Biochemist: The target is a peptidase inhibitor I78 family protein from Pseudooceanicola, possibly just one domain of it.

Target sequence: MKMTLGGALALMALAGCETTTTTVSQPADCGAAAMQVYLGQTFTQSMIPPGAEPVRVGGPTTAMTADFNPNRLTVLLDGEGKLEEAKCQ

Starting nanobody, numbered sequentially: QVQLVESGGGLAKPGGSLRLSCVATGTIFGIFSMGWYRQAPGKDRELVAEITSGGSTKYADSVKGRFTISRDDAKNAVYLQMSDLKSEDTAVYYCNILGRIRYGGGVYFELYWGQGTRVTVSS

Predicted starting complex, target first:
Amino acid sequence: MKMTLGGALALMALAGCETTTTTVSQPADCGAAAMQVYLGQTFTQSMIPPGAEPVRVGGPTTAMTADFNPNRLTVLLDGEGKLEEAKCQ
Amino acid sequence: QVQLVESGGGLAKPGGSLRLSCVATGTIFGIFSMGWYRQAPGKDRELVAEITSGGSTKYADSVKGRFTISRDDAKNAVYLQMSDLKSEDTAVYYCNILGRIRYGGGVYFELYWGQGTRVTVSS
């Protein structure tokens, strides 16, 4: 008994559909560089590059955890809600 | 803890309408802002619409006049009413929410993303 199987067909179809998926790339610096042009402006969440994850946002009196995460975008706002700092921590 | 659930995607014809919903589950002590993004095959994720706690809105130029963002803070929900749909609106749509969380001595916001809902516009 000889079986002629079209197994190769399934593999080719799958490879063609999924390899063009857009990457929401992790920025090399957690997204902090992209935010520098907004320093001093009223913060909106659309200033956060879509690839940045995780992200935390705090005000001038916000206590934040002391842990260090180089992939975490930390956004600090002043008392008027303007972007004061964006960094990786 | 916090999860965002999008719904309302599907197939539409050109000129048609869809309404997307995004509801946050879990404990959130307030919402700074909410947004909708989309990602078409082979493209980067892009902003579609954003709404602040004060009700100010921002739209991508490609959707102005056709899409309307709204929020319902009692339900921790954000909506996108899409009208006059075009084939170039075909994408996976994601909501995000900048939600207030509580720590012992501090309060700050974290950004949450939904899983996405697919919108397809074709004849």
């Amino acid at each position: 008994m000889k079986m002629t199987l079209g197994g190769a067909l399934a593999l080719m179809a799958l490879a063609g559909c999924e390899t063009t998926t857009t990457t929401v790339s992790q920025p090399a610096d957690c997204g902090a560089a992209a935010m520098q042009v907004y320093l001093g402006q009223t913060f909106t969440q659309s200033m956060i590059p879509p690839g940045a994850e995780p992200v935390r946002v705090g005000g001038p009196t916000t206590a934040m955890t002391a842990d260090f995460n180089p992939n975490r975008l930390t956004v600090l706002l002043d008392g008027e809600g303007k972007l004061e700092e964006a960094k990786c921590q | 803890q916090v999860q965002l659930v999008e719904s309302g995607g599907g197939l539409a014809k050109p000129g048609g309408s869809l309404r997307l919903s995004c509801v946050a589950t879990g404990t959130i002590f307030g919402i700074f802002s909410m947004g909708w993004y989309r990602q078409a095959p082979g493209k980067d994720r892009e902003l579609v619409a954003e709404i602040t706690s004060g009700g100010s809105t921002k739209y991508a130029d490609s959707v102005k006049g056709r899409f309307t963002i709204s929020r319902d803070d009692a339900k921790n929900a954000v909506y996108l009413q899409m009208s006059d749909l075009k084939s170039e609106d075909t994408a996976v749509y994601y909501c995000n929410i900048l939600g207030r969380i509580r720590y012992g001595g501090g309060v700050y916001f974290e950004l949450y993303w939904g899983q996405g809902t697919r919108v397809t516009v074709s004849s």

Structural biologist: Nothing here is measured in a lab: the structures are predicted, and each effect is judged by the model's computed score for the interface.

Biochemist: What does N96Y do in the nanobody's CDR3?

Structural biologist: It underperforms badly in silico. N96 hydrogen-bonds to the target's Q45, which sits in a helix, and with tyrosine the model finds no reliable docking. A small amide suits a glutamine partner, whereas the long ring probably overshoots it. We keep the starting design.

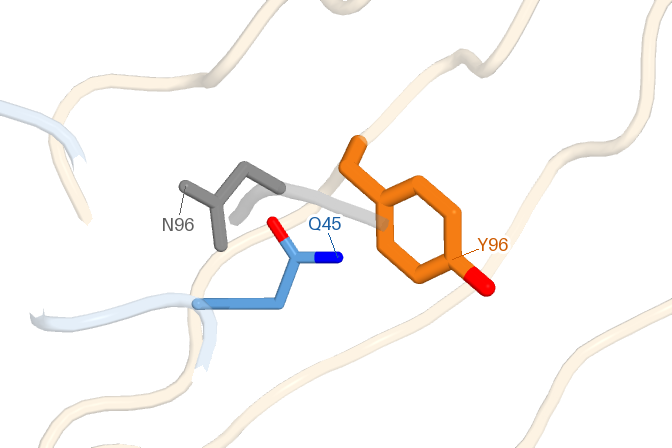
N96Y beside target Q45, with the old side chain gray, the new one orange and target residues blue. Only one of the repeated predictions is pictured each time, with dashes for its possible hydrogen bonds; the text goes by what most predictions agree on, which may be fewer bonds.

Biochemist: And L98D, two positions along?

Structural biologist: Predicted binding is much weaker. L98 rests against the target's F43, Q45 and V57, while the aspartate design has no trustworthy placement. Burying a charge against that largely nonpolar patch is likely costly, so leucine stays.

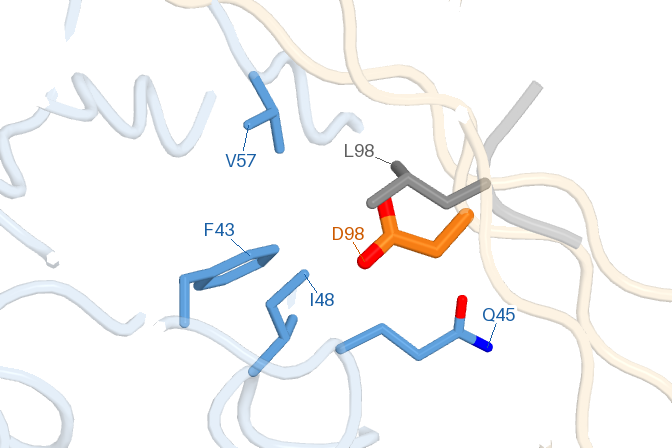
L98D overlaid on the earlier pose, with target F43, Q45, I48 and V57.

Biochemist: How does F109V fare, further into CDR3?

Structural biologist: The predicted effect is strongly negative. F109 forms a backbone-to-backbone hydrogen bond with V57, in a target strand. Valine has the same backbone atoms, yet the complex becomes uncertain, so that bond alone doesn't explain the result. The ring may help hold the loop in shape.

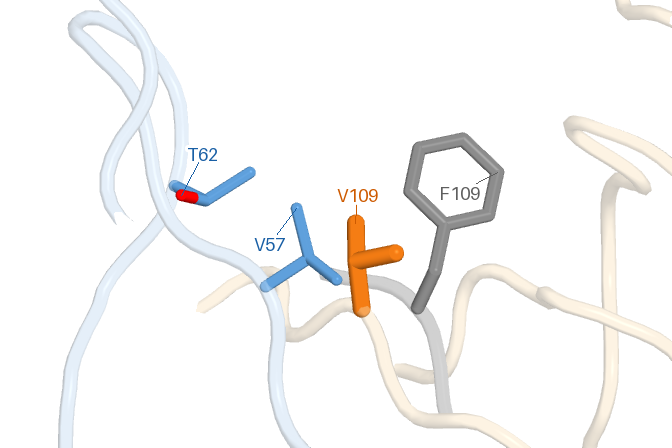
F109V near target V57 and T62.

Biochemist: What about L111A in the same loop?

Structural biologist: It is far inferior by the score. L111 packs against the target's I48 and V55, and its backbone bonds to that of V55. With alanine, no dependable complex emerges. A methyl group presumably cannot fill the hydrophobic space beside that bond.

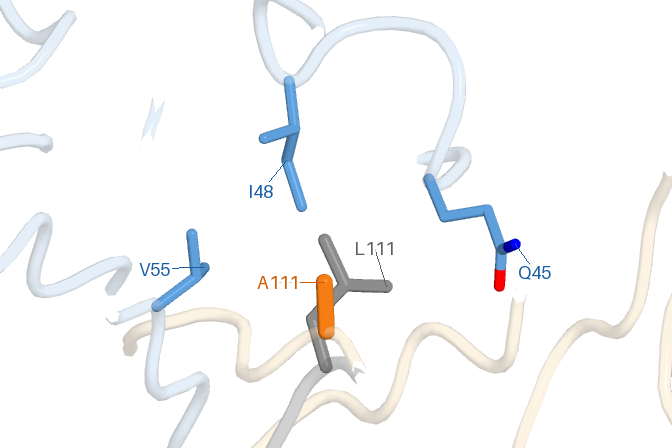
L111A overlaid on the earlier pose, with target Q45, I48 and V55.

Biochemist: Between those two lies E110. What happens with E110W?

Structural biologist: Predicted binding is far weaker. The glutamate only grazes the target's V55 and R56, and the tryptophan design has no settled position. Such light contact explains little, though losing a negative charge near R56 or adding bulk could matter. The starting design remains the running best.

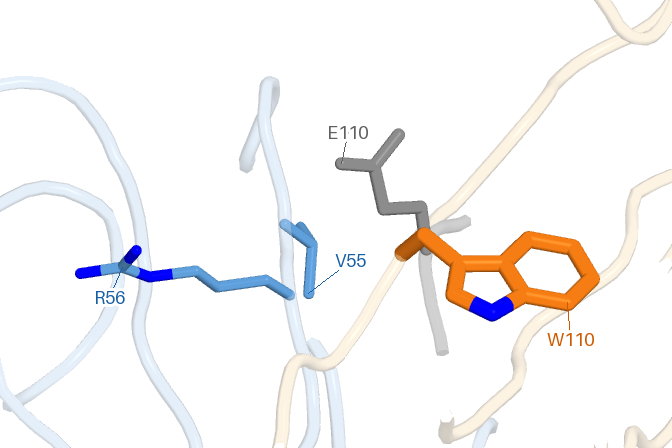
E110W overlaid on the earlier pose, with target V55 and R56.

Biochemist: Moving to CDR1, what does F32R do?

Structural biologist: It outperforms the starting design in silico. F32 lies against the target's F43, whereas arginine merely brushes F43, L77 and G81. No firm new contact at this position accounts for the gain, though a long, flexible, charged side chain may suit a partly exposed edge. F32R becomes the running best.

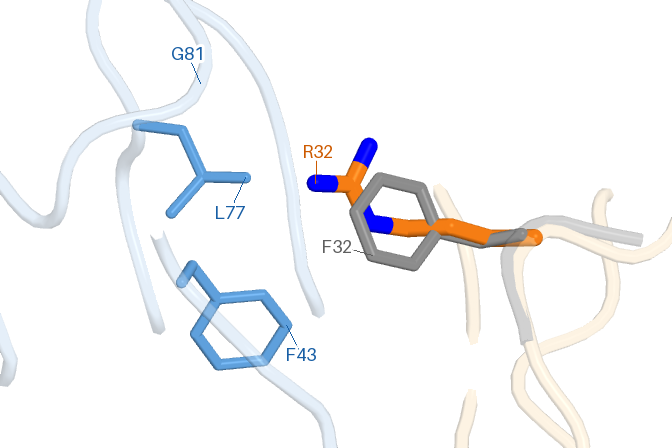
F32R with target F43, L77 and G81.

Biochemist: On that background, how does E50Q in CDR2 compare?

Structural biologist: It underperforms by a wide margin. E50 packs against the target's Q45 and hydrogen-bonds to both the backbone and side chain of S46. Glutamine is nearly the same size, yet the model cannot place that design with confidence. This suggests the site needs a carboxylate, with two oxygens that accept hydrogen bonds.

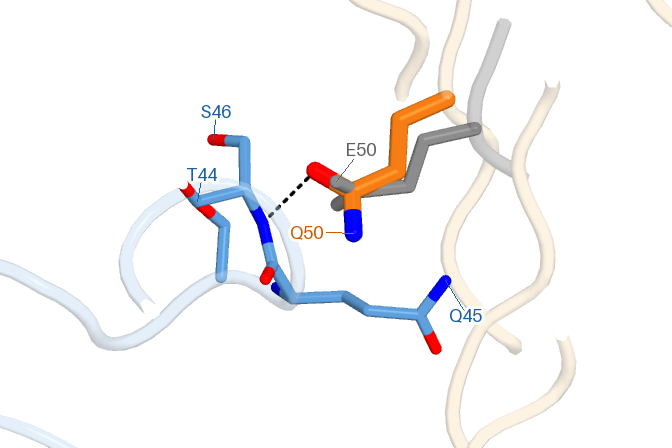
E50Q with target T44, Q45 and S46.

Biochemist: Back in CDR3, what about F109I?

Structural biologist: The predicted effect is heavily negative. The pose with the backbone bond to target V57 gives way to an uncertain one. Isoleucine is larger than valine and fares poorly too, so hydrophobicity alone seems insufficient. Both lack a ring and branch close to the backbone.

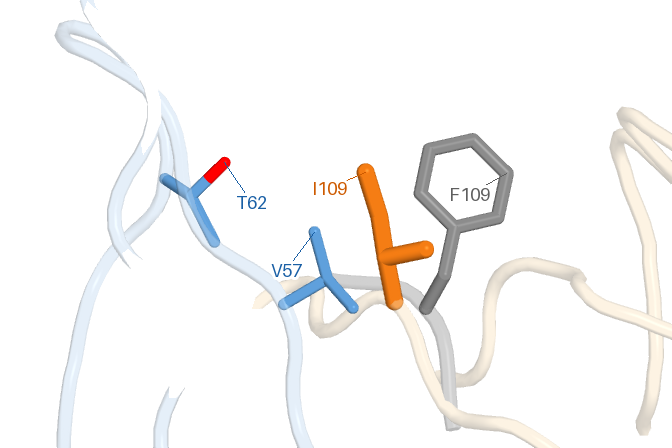
F109I near target V57 and T62.

Biochemist: What does E50S give?

Structural biologist: Much weaker predicted binding, and no convincing complex. Serine can hydrogen-bond, but is probably too short to reproduce the glutamate's contacts with target Q45 and S46. Like glutamine, it is also uncharged. E50 stays.

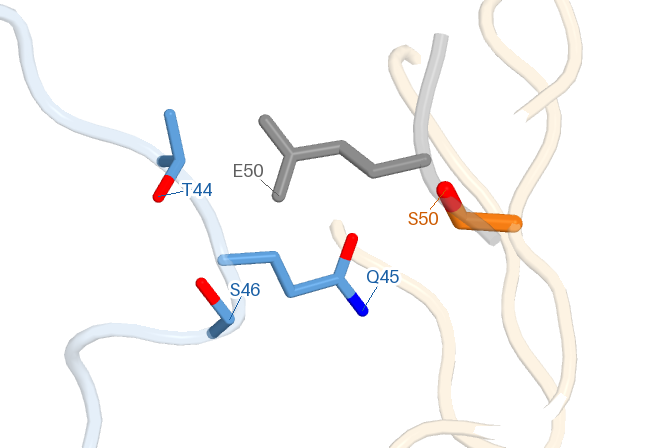
E50S with target T44, Q45 and S46.

Biochemist: And I97K, near the base of CDR3?

Structural biologist: That design is far inferior by the score. I97 makes only glancing contact with the target's Q45, yet lysine leaves the docking unresolved. The cause may lie within the nanobody, where a charge could disturb the packing that positions its N96 and L98.

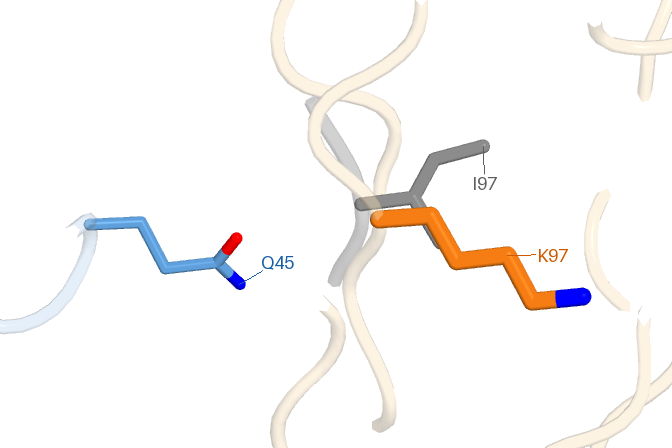
I97K near target Q45.

Biochemist: How does F109W compare with the running best?

Structural biologist: It comes out about level in silico. Tryptophan keeps the backbone bond to the target's V57 and adds packing against it, while the nanobody's framework residue Y37 loses contact with target P50. Set beside valine and isoleucine, this suggests that position 109 favors an aromatic ring. With no clear gain, F109 stays.

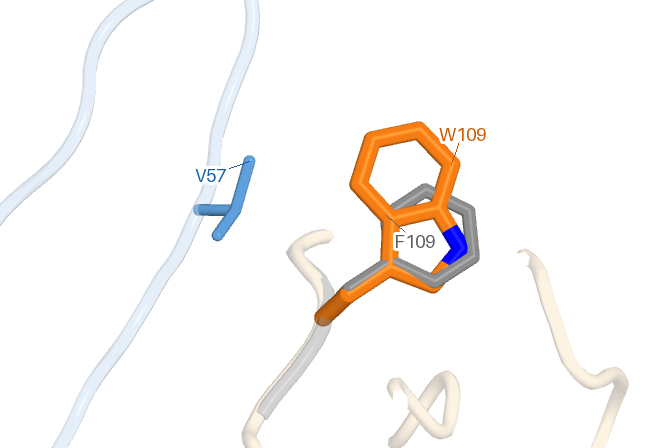
F109W beside target V57.

Biochemist: What happens with R32N in CDR1?

Structural biologist: The predicted effect is negative. Arginine's light touches on the target's F43, L77 and G81 give way to no consistent contact. Elsewhere, the nanobody's L98 stops packing against target Q45, and its V107 loses a backbone hydrogen bond to target T62. Polarity alone apparently isn't what arginine offers, and its length or charge may count. R32 is retained.

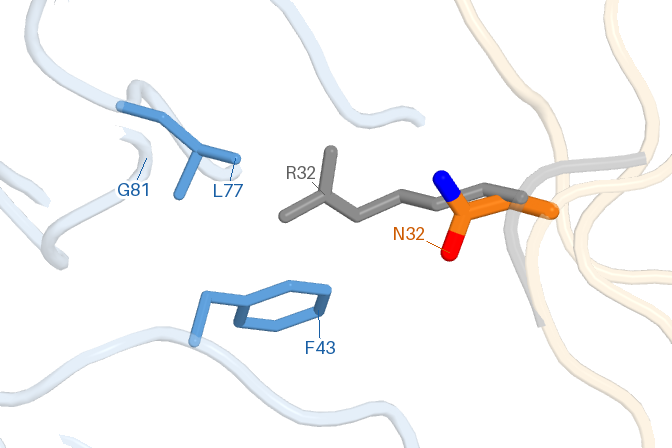
R32N with target F43, L77 and G81.

Biochemist: What about L111S?

Structural biologist: It underperforms severely in silico. In the running best, L111 packs against the target's Q45 as well as I48 and V55, and keeps its backbone bond to V55. With serine, the arrangement is in doubt. Like alanine, it probably leaves the space unfilled, and its hydroxyl is a poor match for nonpolar neighbors.

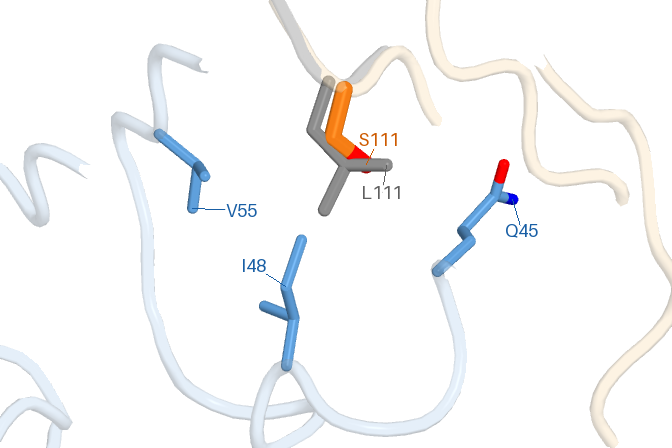
L111S overlaid on the earlier pose, with target Q45, I48 and V55.

Biochemist: How does G35R, at the end of CDR1, turn out?

Structural biologist: Predicted binding is much weaker. G35 just skims the target's Q45, and the arginine design yields no credible docking. Having no side chain may be glycine's contribution, leaving room for Q45 among the nanobody's S33, E50 and N96.

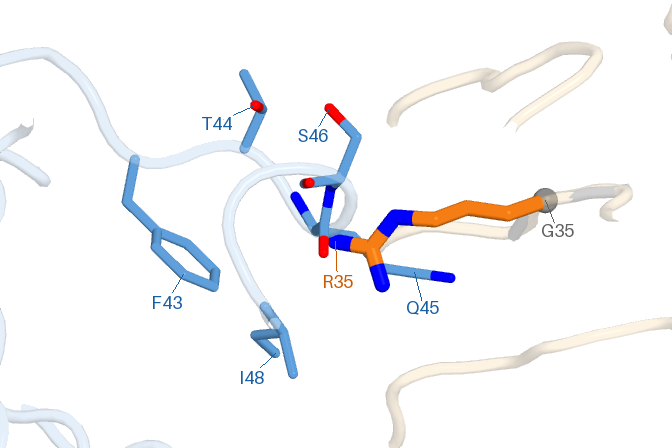
G35R overlaid on the earlier pose, with target F43, T44, Q45, S46 and I48.

Biochemist: What does Y108F do in CDR3?

Structural biologist: It is superior by the score. In the running best, Y108 packs against the target's R56 and T62. Phenylalanine keeps both and adds V57, G58, M64, T74 and L76. Without the hydroxyl, the ring can plausibly settle deeper among these strand and loop residues, with no polar group to bury. Nearby, the nanobody's G106 gains a backbone-to-backbone bond with target A63, while its V107 loses the bond to target T62. F32R/Y108F is now the running best.

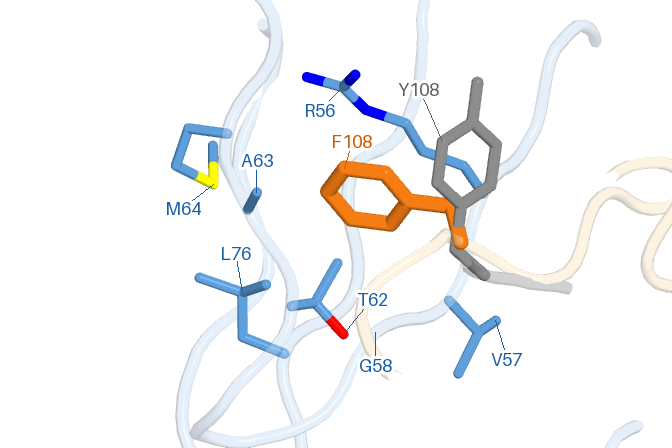
Y108F with target R56, V57, G58, T62, A63, M64 and L76.

Biochemist: From there, what about M34P in CDR1?

Structural biologist: The predicted effect is sharply negative. M34 hardly meets the target's Q45, yet with proline the model loses confidence in the complex. This position usually points into a nanobody's core, and proline lacks a backbone NH, so it may distort the strand carrying the nanobody's S33 and G35.

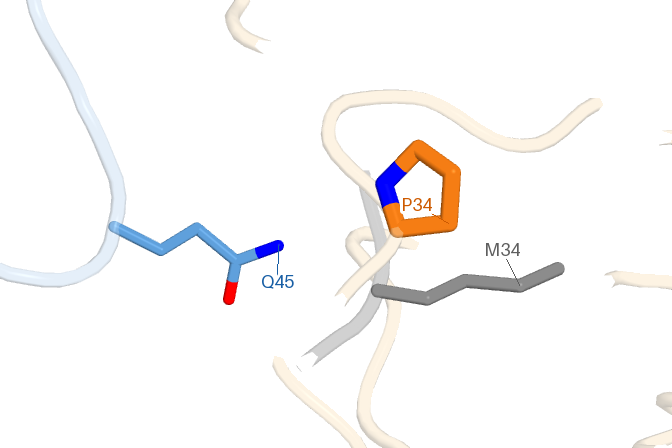
M34P near target Q45.

Biochemist: And L111F?

Structural biologist: It falls far below the running best in silico, with no reliable pose to replace leucine's fit against target Q45, I48 and V55. Phenylalanine is hydrophobic too, but larger and more rigid. Together with alanine and serine, it points to a site that selects for leucine's size and shape.

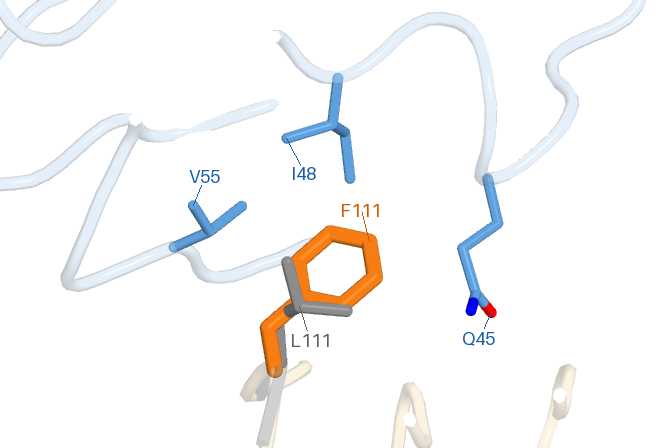
L111F overlaid on the earlier pose, with target Q45, I48 and V55.

Biochemist: What is the result for G35F?

Structural biologist: Far weaker predicted binding. Glycine's faint contact with the target's Q45 gives way to an ill-defined complex. A neutral ring and a charged arginine both do poorly here, so crowding is the likeliest shared cause. G35 stays.

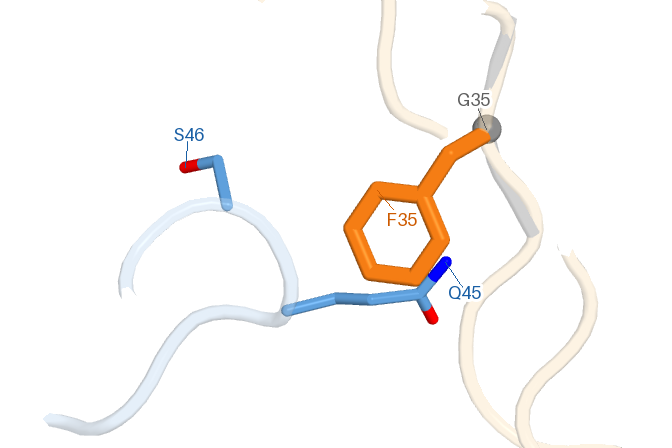
G35F overlaid on the earlier pose, with target Q45 and S46.

Biochemist: How does F109V behave now that F108 is its neighbor?

Structural biologist: It is again far inferior by the score. F109 still bonds to the target's V57 through its backbone, and the valine design still has no dependable placement. The broader packing at 108 does not appear to make up for losing the ring at 109.

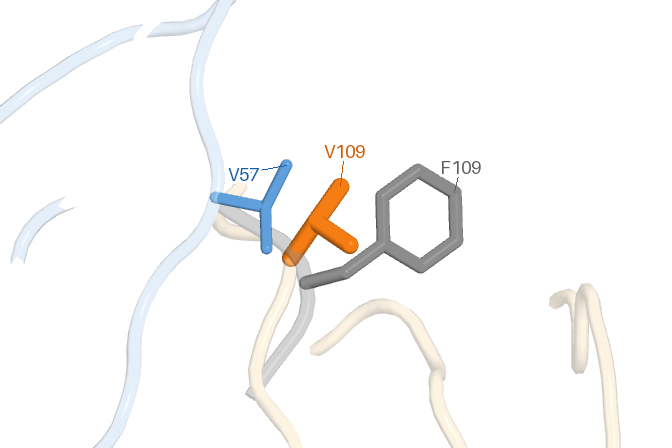
F109V in the F32R/Y108F background, beside target V57.

Biochemist: Which design is best overall?

Structural biologist: F32R/Y108F, which far outperforms the starting design in silico and has a confidently predicted interface.

Its sequence is: QVQLVESGGGLAKPGGSLRLSCVATGTIFGIRSMGWYRQAPGKDRELVAEITSGGSTKYADSVKGRFTISRDDAKNAVYLQMSDLKSEDTAVYYCNILGRIRYGGGVFFELYWGQGTRVTVSS

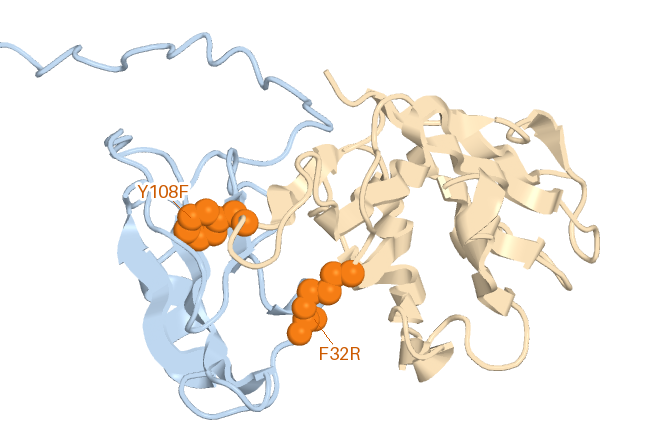
The whole final complex, with the target pale blue, the nanobody pale orange and the F32R and Y108F side chains as orange spheres.

Biochemist: So what does this target want from a binder?

Structural biologist: The predictions favor a CDR3 that runs along the target's strand, with the nanobody's F109 and L111 making backbone bonds to target V57 and V55. They favor phenylalanine over tyrosine at 108, an aromatic ring at 109, leucine at 111, and a nonpolar residue at 98 against target F43 and V57.

At the target's helix, they favor well-placed polar partners: the nanobody's S33 and N96 for Q45, and its E50 and K58 for S46, with glycine at 35 apparently leaving room. Arginine does best of the residues tried at 32, for unclear reasons. The nanobody's Q39, R45, L47 and W113 add framework packing, though they, like S33 and K58, go unvaried.

The predictions argue against bulk at 35, 96 or 110, charge at 97 or 98, proline at 34, a neutral residue at 50, valine or isoleucine at 109, and shrinking or enlarging the leucine at 111.